A nanobody against an S1 motif domain-containing protein from Chloroflexota

A tryptophan sits in a loop at our site on this Chloroflexota S1 motif domain-containing protein, its broad ring in the company of valines, prolines, histidines and a few charged side chains. Every structure and binding outcome we discuss comes from computation, and none is measured.

Here is the target: MSFLTLTTDFGTKDGFVGTMKGVIWKICPQVQIADISHEISPQNVTEGAIALWRAYPFFPDGTVHVFVVDPGVGTQRRVFAAKLGTQYYVGPDNGLLTPIIEDAEAKGQAVEFVHMTNPKYWLPDVSHTFHGRDIFSPAGAWLANGVDLHELGPVITDPMRRPLPKPQKTDTGWLAQIMVVDAFGNCTTNLPAAEVAGITDIHFKAGGQVVDGLVTSYGHCNPGDLVALVDSESFVEIAEVNGSAARRLGLRVGDPVEVICSK

And here is the starting nanobody: EVQLVESGGGLVQPGGSLTLSCAASGFDDSFDTMAWYRQAPGKKRELVAGIDTAGFIFYMDSVKGRFTISRDNAKNSVYLQMNSLRAEDTAVYYCAAYFLSPYYASRYWGQGTLVTVSS

Here is the predicted structure of the unmutated complex.
């Protein structure tokens, strides 16, 4: 059983995603396709990186992740495929995979890249056309169908790197920042919950307000309360019960969150 | 106005050899991949061999050990040395060149050169 995911910045309205799936199934009819997101902001490589980085740990070994997030104005010309740990990745060489590469390096897992120069694994009729349909989708499908990564082209060792911002340890705790604002206005920080595990006297300063403590669930909170909690992917999150923390506090991705831990 | 011009086709006896050449003009940059395709009468065009700017080479199974592809990156030229030719190698041979950018892939074809393997 083969799995493939899609992450794109061009939405579903125009049928491009449907066309990519059609191409994939013509090559690998049995593959299960999951959509990570098609609502990545256009050309926002960092947003795409966060979306795929937070999702990949939940997928089986051998899963192929196809990402089509246009790098925008830039100099990167390579299209590539990678094996990072036990999963595969296909897309533009634009730094999107950096946090996943770092995860694999930290664990001593496989880190392999190829430049996709072999047209055997593209659509046969490629001319002035959409890479997502004509190159990335077919290459991803061939990998899901069991083609060896090294058939796609020569090994490369120099992918573009764009590290995500990391929380900074301070004398009093951490300086974190907003990583994601979800559709409900909940604000996930870049601070892993493990970094503050077991600390009961903890405070979060964001948007000019202080949020005291970490709660375990909304069941102990009143509507309208600002709370900090651990999200489903084990990051610290700032939320408003039955509301939008982002609107209330004016928070956006990149805004600082000061974390103060009593010792 | 990219142009690919093939040469070197012709009539040859079984077991013989030919060298195909293809020169590209009208392009300001290097092609990522240059390749040879062939099309026999009544058959679909098939990839024979290809080579990229880094020297990564691929062949179809039936020509491995008999054909050798090479390129000159400075001249945007690609060559196919065909040895131990067989009747089934009879086809029109087409040069192809590929350019990959962040936004699109472009493929250019030559006009073709006929190779006939016959006694």
């Amino acid at each position: 059983m083969s799995f493939l995911t899609l992450t794109t910045d061009f939405g579903t309205k125009d049928g491009f995603v449907g066309t990519m799936k059609g191409v994939i199934w013509k090559i690998c009819p049995q593959v299960q396709i999951a959509d990570i997101s098609h609502e990545i902001s256009p050309q926002n490589v960092t947003e795409g990186a966060i979306a795929l980085w937070r999702a990949y740990p939940f997928f089986p070994d051998g899963t192929v992740h196809v990402f089509v997030v246009d790098p925008g104005v830039g100099t990167q010309r390579r299209v590539f495929a990678a094996k990072l740990g036990t999963q595969y990745y296909v897309g533009p060489d634009n730094g999107l995979l950096t946090p996943i590469i770092e995860d694999a390096e930290a664990k001593g897992q496989a880190v392999e890249f190829v430049h996709m120069t072999n047209p055997k694994y593209w659509l046969p009729d490629v001319s002035h056309t959409f890479h997502g349909r004509d190159i990335f989708s077919p290459a991803g499908a061939w990998l899901a169908n069991g083609v060896d990564l090294h058939e796609l082209g020569p090994v490369i060792t120099d992918p573009m790197r764009r590290p995500l911002p990391k929380p900074q340890k301070t004398d009093t705790g951490w300086l974190a920042q907003i990583m994601v604002v979800d559709a409900f206005g909940n604000c996930t920080t870049n601070l892993p919950a493990a970094e503050v595990a077991g600390i009961t006297d903890i405070h979060f300063k964001a948007g000019g307000q202080v949020v005291d403590g970490l709660v375990t669930s909304y069941g102990h909170c009143n509507p309208g309360d600002l709370v900090a909690l651990v999200d489903s992917e084990s990051f610290v999150e700032i939320a408003e019960v039955n509301g939008s923390a982002a609107r209330r506090l004016g928070l956006r991705v990149g805004d600082p969150v000061e974390v103060i831990c009593s010792k | 106005e990219v142009q690919l011009v093939e040469s070197g086709g012709g009539l040859v006896q079984p077991g013989g050899s030919l060298t195909l050449s293809c020169a590209a003009s009208g392009f300001d940059d290097s092609f990522d991949t240059m390749a040879w395709y062939r099309q026999a009468p009544g058959k679909k065009r098939e990839l024979v061999a290809g080579i990229d700017t880094a020297g990564f080479i691929f062949y179809m199974d039936s020509v491995k050990g008999r054909f050798t592809i090479s390129r000159d990156n400075a001249k945007n030229s690609v060559y196919l040395q065909m040895n131990s030719l067989r009747a089934e190698d009879t086809a029109v041979y087409y040069c192809a060149a590929y350019f990959l950018s962040p936004y699109y892939a472009s493929r250019y074809w030559g006009q073709g050169t006929l190779v006939t393997v016959s006694s």

We number each chain sequentially, without an antibody numbering scheme. Each step mutates the current lead, the best nanobody so far, and is judged against it.

1. We begin with F56W+A105V. In CDR2, Phe56 rests on the target's Gly153 and Pro154; in CDR3, Ala105 touches target Val126 and makes backbone hydrogen bonds to His128 and His131. Predicted binding is improved, and this becomes the current lead. Trp56 adds target Asn118 to the old contacts, while Val105 loses those hydrogen bonds but reaches Ile135 as well as Val126. Both larger side chains plausibly bury more surface, though we cannot divide the credit.

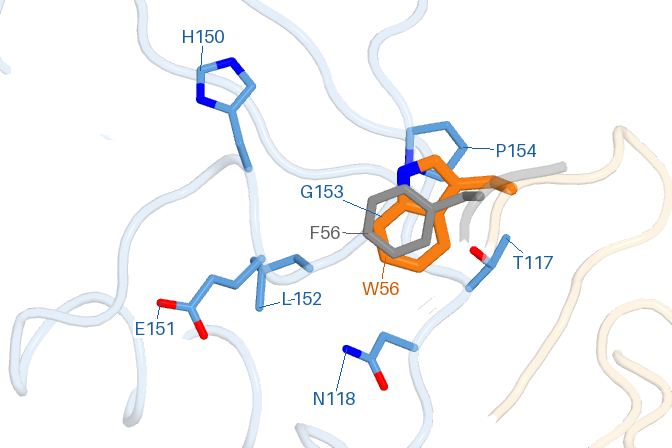
F56W, with the old side chain gray, the new one orange, and target residues including Asn118, Gly153 and Pro154 blue. Each close-up shows one of several predicted models, with close polar atoms joined by dashes; the description keeps to bonds found in a majority of the models.

2. Y103D replaces a CDR3 tyrosine that hydrogen-bonds to target Gln43 and leans on Pro71. Predicted binding is essentially unchanged, so we keep the lead. The aspartate only grazes target Pro71, Gly72, Thr129 and His131, which suggests that the ring's contacts contribute little.

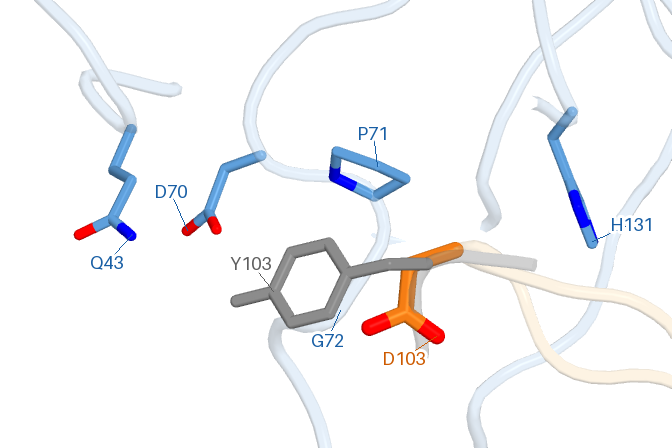
Y103D beside target Gln43, Pro71, Gly72 and His131.

3. Now consider D32S+W56F. Asp32, in CDR1, forms a salt bridge with target Arg77, and Trp56 covers target Asn118, Gly153 and Pro154. Predicted affinity falls sharply, and neither mutation is kept. No reliable binding pose emerges. Since the starting design accommodates Phe56, we might suspect the lost charge pair, but it is not tested alone.

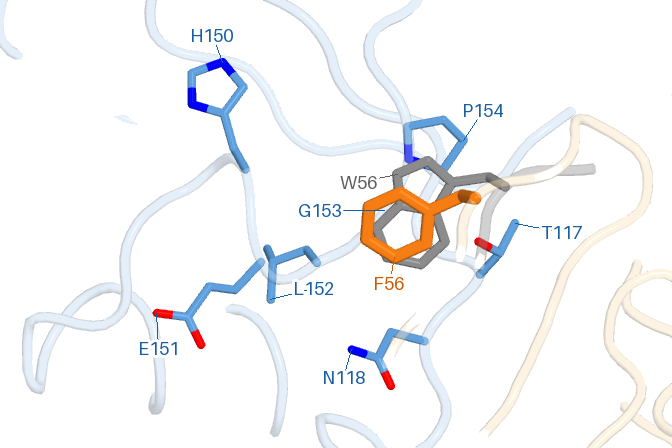
W56F against target Asn118, Gly153 and Pro154.

4. S30W+W56N changes a CDR1 serine that just brushes target Arg77, along with the tryptophan over target Asn118, Gly153 and Pro154. Predicted binding is greatly reduced, and the lead stands. We cannot place this variant with confidence. Asparagine may be too small and polar to replace the ring, or Trp30 may crowd its surroundings.

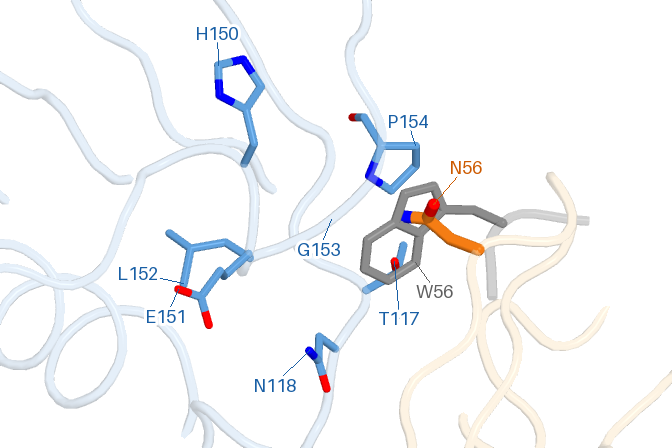
W56N near target Asn118 and the stretch from His150 to Pro154.

5. In F58G+Y104H, we alter CDR2's Phe58, which lies on target Asn118 and Pro119, and CDR3's Tyr104, which touches target His128 and Thr129 and bonds through its backbone to His131. The result is a large fall in predicted affinity, so both are set aside. His104 keeps the Thr129 contact and the backbone bond, whereas Gly58 has no stable contact. Aromatic rings sit well on proline, making the loss of Phe58 the likelier cause.

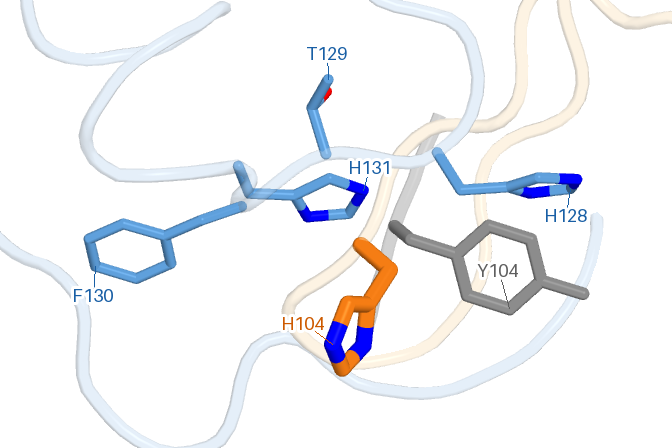
Y104H alongside target His128, Thr129, Phe130 and His131.

6. V105Q+S106M takes two CDR3 neighbours: Val105, nestled against target Val126 and Ile135, and Ser106, which scarcely meets target His128. Predicted binding is strongly reduced, leaving the lead as it is. The pose is too uncertain to show new contacts. A polar glutamine may suit that greasy patch poorly, though methionine's bulk could also matter.

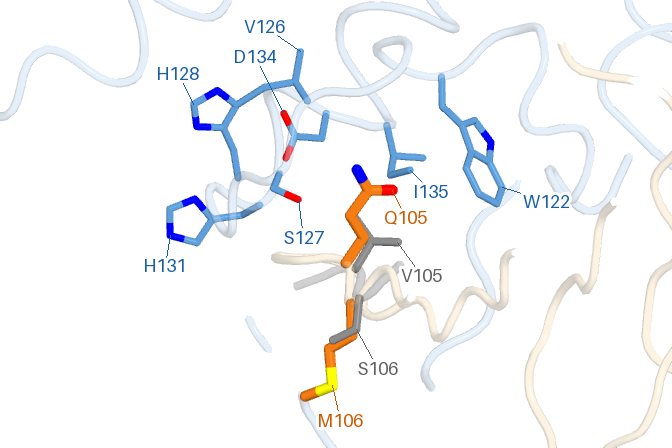
V105Q+S106M among target Trp122, Val126, His128 and Ile135.

7. With W56M+V105T, we change the ring on target Asn118, Gly153 and Pro154 and the valine on target Val126 and Ile135. Predicted affinity falls steeply, and we discard the pair. There is no dependable model of the complex. Methionine lacks a flat face, and threonine swaps one of valine's methyls for a hydroxyl; either could weaken the packing.

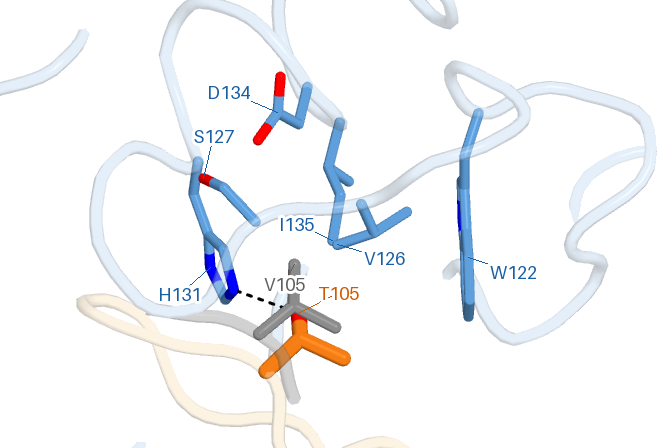
V105T facing target Trp122, Val126 and Ile135.

8. F99N+V105T involves Phe99, a CDR3 ring lying against target Arg77, and again the valine on target Val126 and Ile135. Here predicted binding is much reduced, and the lead holds. The nanobody finds no convincing position. Asparagine cannot offer arginine an aromatic face, and burying threonine's hydroxyl may be costly, but neither effect is isolated.

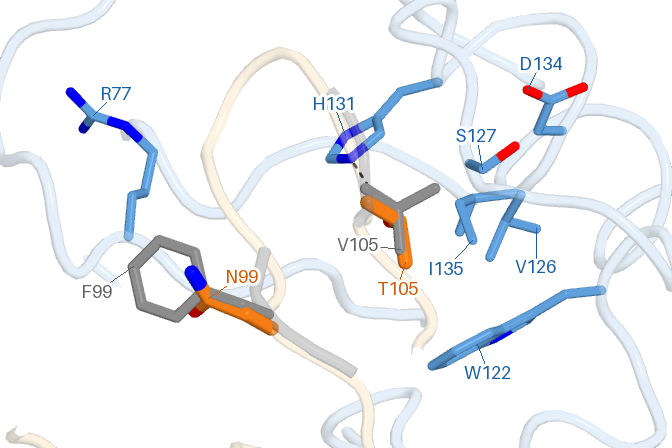
F99N+V105T with target Arg77, Trp122, Val126 and Ile135.

9. Take W56N+P102Y. Trp56 spans target Asn118, Gly153 and Pro154, while Pro102 in CDR3 touches target Gly72 and shares a backbone hydrogen bond with it. Predicted affinity falls a long way, so neither is carried forward. With the pose unresolved, we can only infer that losing the tryptophan, or trading a loop-stiffening proline for a bulky ring, disturbs the fit.

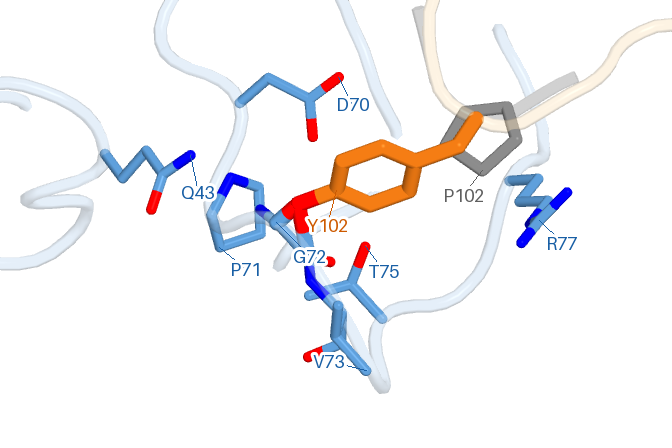
P102Y near target Asp70, Pro71, Gly72 and Arg77.

10. Y104G removes the ring that touches target His128 and Thr129, at a position whose backbone bonds to His131. Predicted binding stays about the same, and the lead keeps its tyrosine. Gly104 retains just the backbone bond, so the ring appears dispensable. That strengthens our suspicion about Phe58 in step 5.

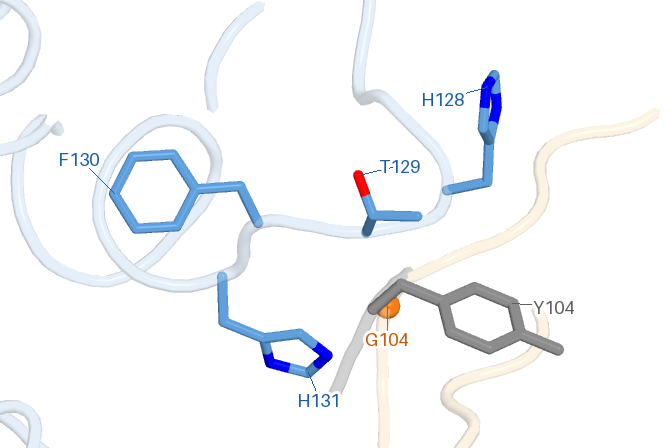
Y104G beside the target loop from His128 to His131.

11. L100I+Y104G combines that removal of the ring from target His128 and Thr129 with a mutation of CDR3's Leu100, which contacts target Val79 and Ile135 and bonds through its backbone to Arg77. Predicted affinity rises, and both mutations enter the current lead. Both backbone bonds survive, and Ile100 now meets target Val79 and Trp122. Because Y104G alone is neutral, the gain probably comes from isoleucine's differently branched shape, at least alongside Gly104.

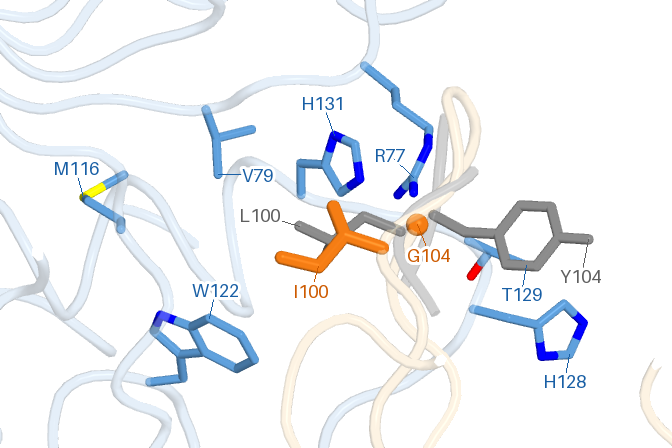
L100I+Y104G with target Arg77, Val79, Trp122, His128 and His131.

12. I100L+R107F changes the isoleucine on target Val79 and Trp122, and a CDR3 arginine that forms a salt bridge with target Asp125 and a hydrogen bond to the Pro124 backbone. Predicted binding is reduced by a wide margin; we stay with the lead. Leu100 touches Trp122 but not Val79, and Phe107 lies on target Val126 and Ser127, without either polar interaction. Leucine with Gly104 is tolerated in step 10, so losing the arginine probably explains much of the drop.

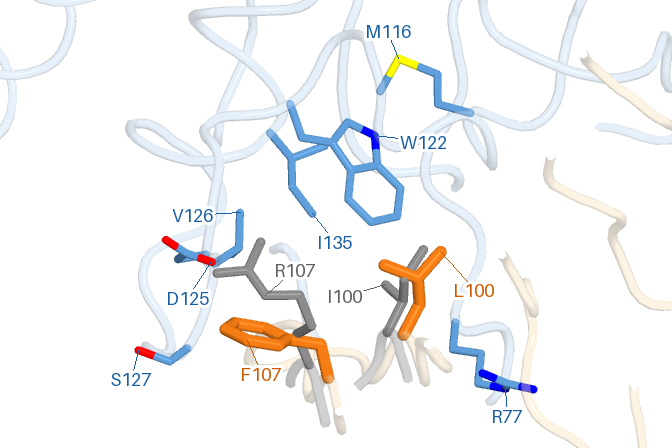
I100L+R107F amid target Trp122, Asp125, Val126 and Ser127.

13. S101G trims a CDR3 serine whose backbone hydrogen-bonds to target His131. We see improved predicted binding, and Gly101 joins the current lead. The bond persists, while the nanobody's Pro102 loses its packing against target Gly72 and Arg77. These contacts do not explain the gain; perhaps glycine eases strain in the loop.

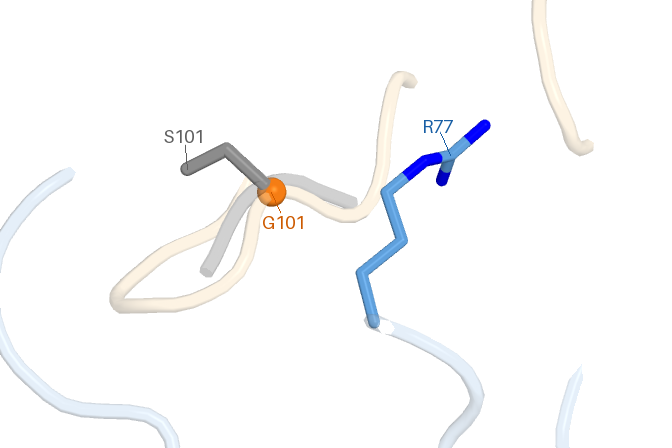
S101G shown with target Arg77.

14. Y103W+G104L acts on Tyr103, which in this lead touches target Asp70 and pairs backbones with Phe130, and on Gly104, whose backbone bonds to target His131. Predicted affinity falls heavily, and the pair is dropped. Trp103 hydrogen-bonds to target Asp70 and also contacts Pro71, Gln76 and Pro92; Leu104 touches target His128 but loses the His131 bond. Elsewhere, the nanobody's Asp32 and Phe99 let go of target Arg77, and its Thr33 leaves target Pro119. The added bulk may be shifting the whole interface.

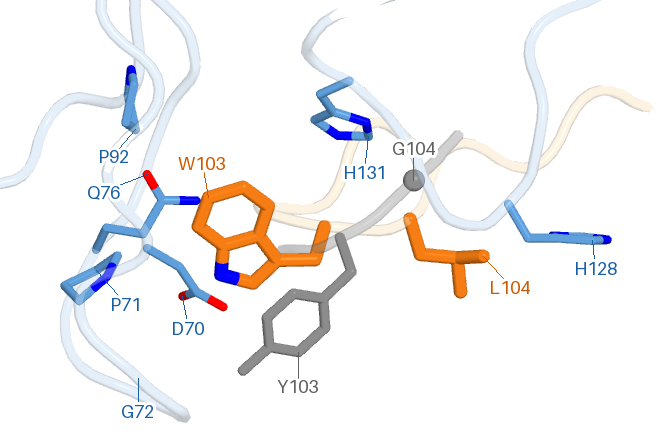
Y103W+G104L with target Asp70, Pro71, Gln76, Pro92, His128 and His131.

Our best design therefore carries F56W+L100I+S101G+Y104G+A105V. Its predicted binding is greatly improved over the start, and its interface is modelled with confidence.

Its sequence is: EVQLVESGGGLVQPGGSLTLSCAASGFDDSFDTMAWYRQAPGKKRELVAGIDTAGWIFYMDSVKGRFTISRDNAKNSVYLQMNSLRAEDTAVYYCAAYFIGPYGVSRYWGQGTLVTVSS

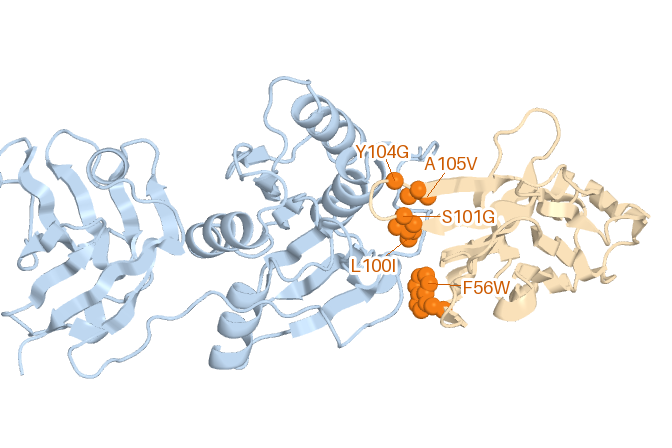
The whole final complex, with the target pale blue, the nanobody pale orange, and side chains that differ from the start as orange spheres.

So what does this target want? The predictions favor aromatic faces in the nanobody's CDR2: Trp56 over target Asn118, Gly153 and Pro154, and Phe58 on target Pro119. In CDR3 they favor branched, nonpolar Ile100 and Val105, against target Val79, Trp122, Val126 and Ile135. They also favor keeping two charge pairs, the nanobody's Arg107 with target Asp125 and its Asp32 with target Arg77, where the nanobody's Phe99 also rests. Most of these preferences are inferred from paired mutations.

At nanobody positions 101 and 104, the backbone holds target His131 and glycine is enough, while position 103 can do without its ring. The predictions argue against enlarging 103 and 104 together, stripping the rings from 56, 58 or 99, putting a polar side chain at 105, or giving up either salt bridge.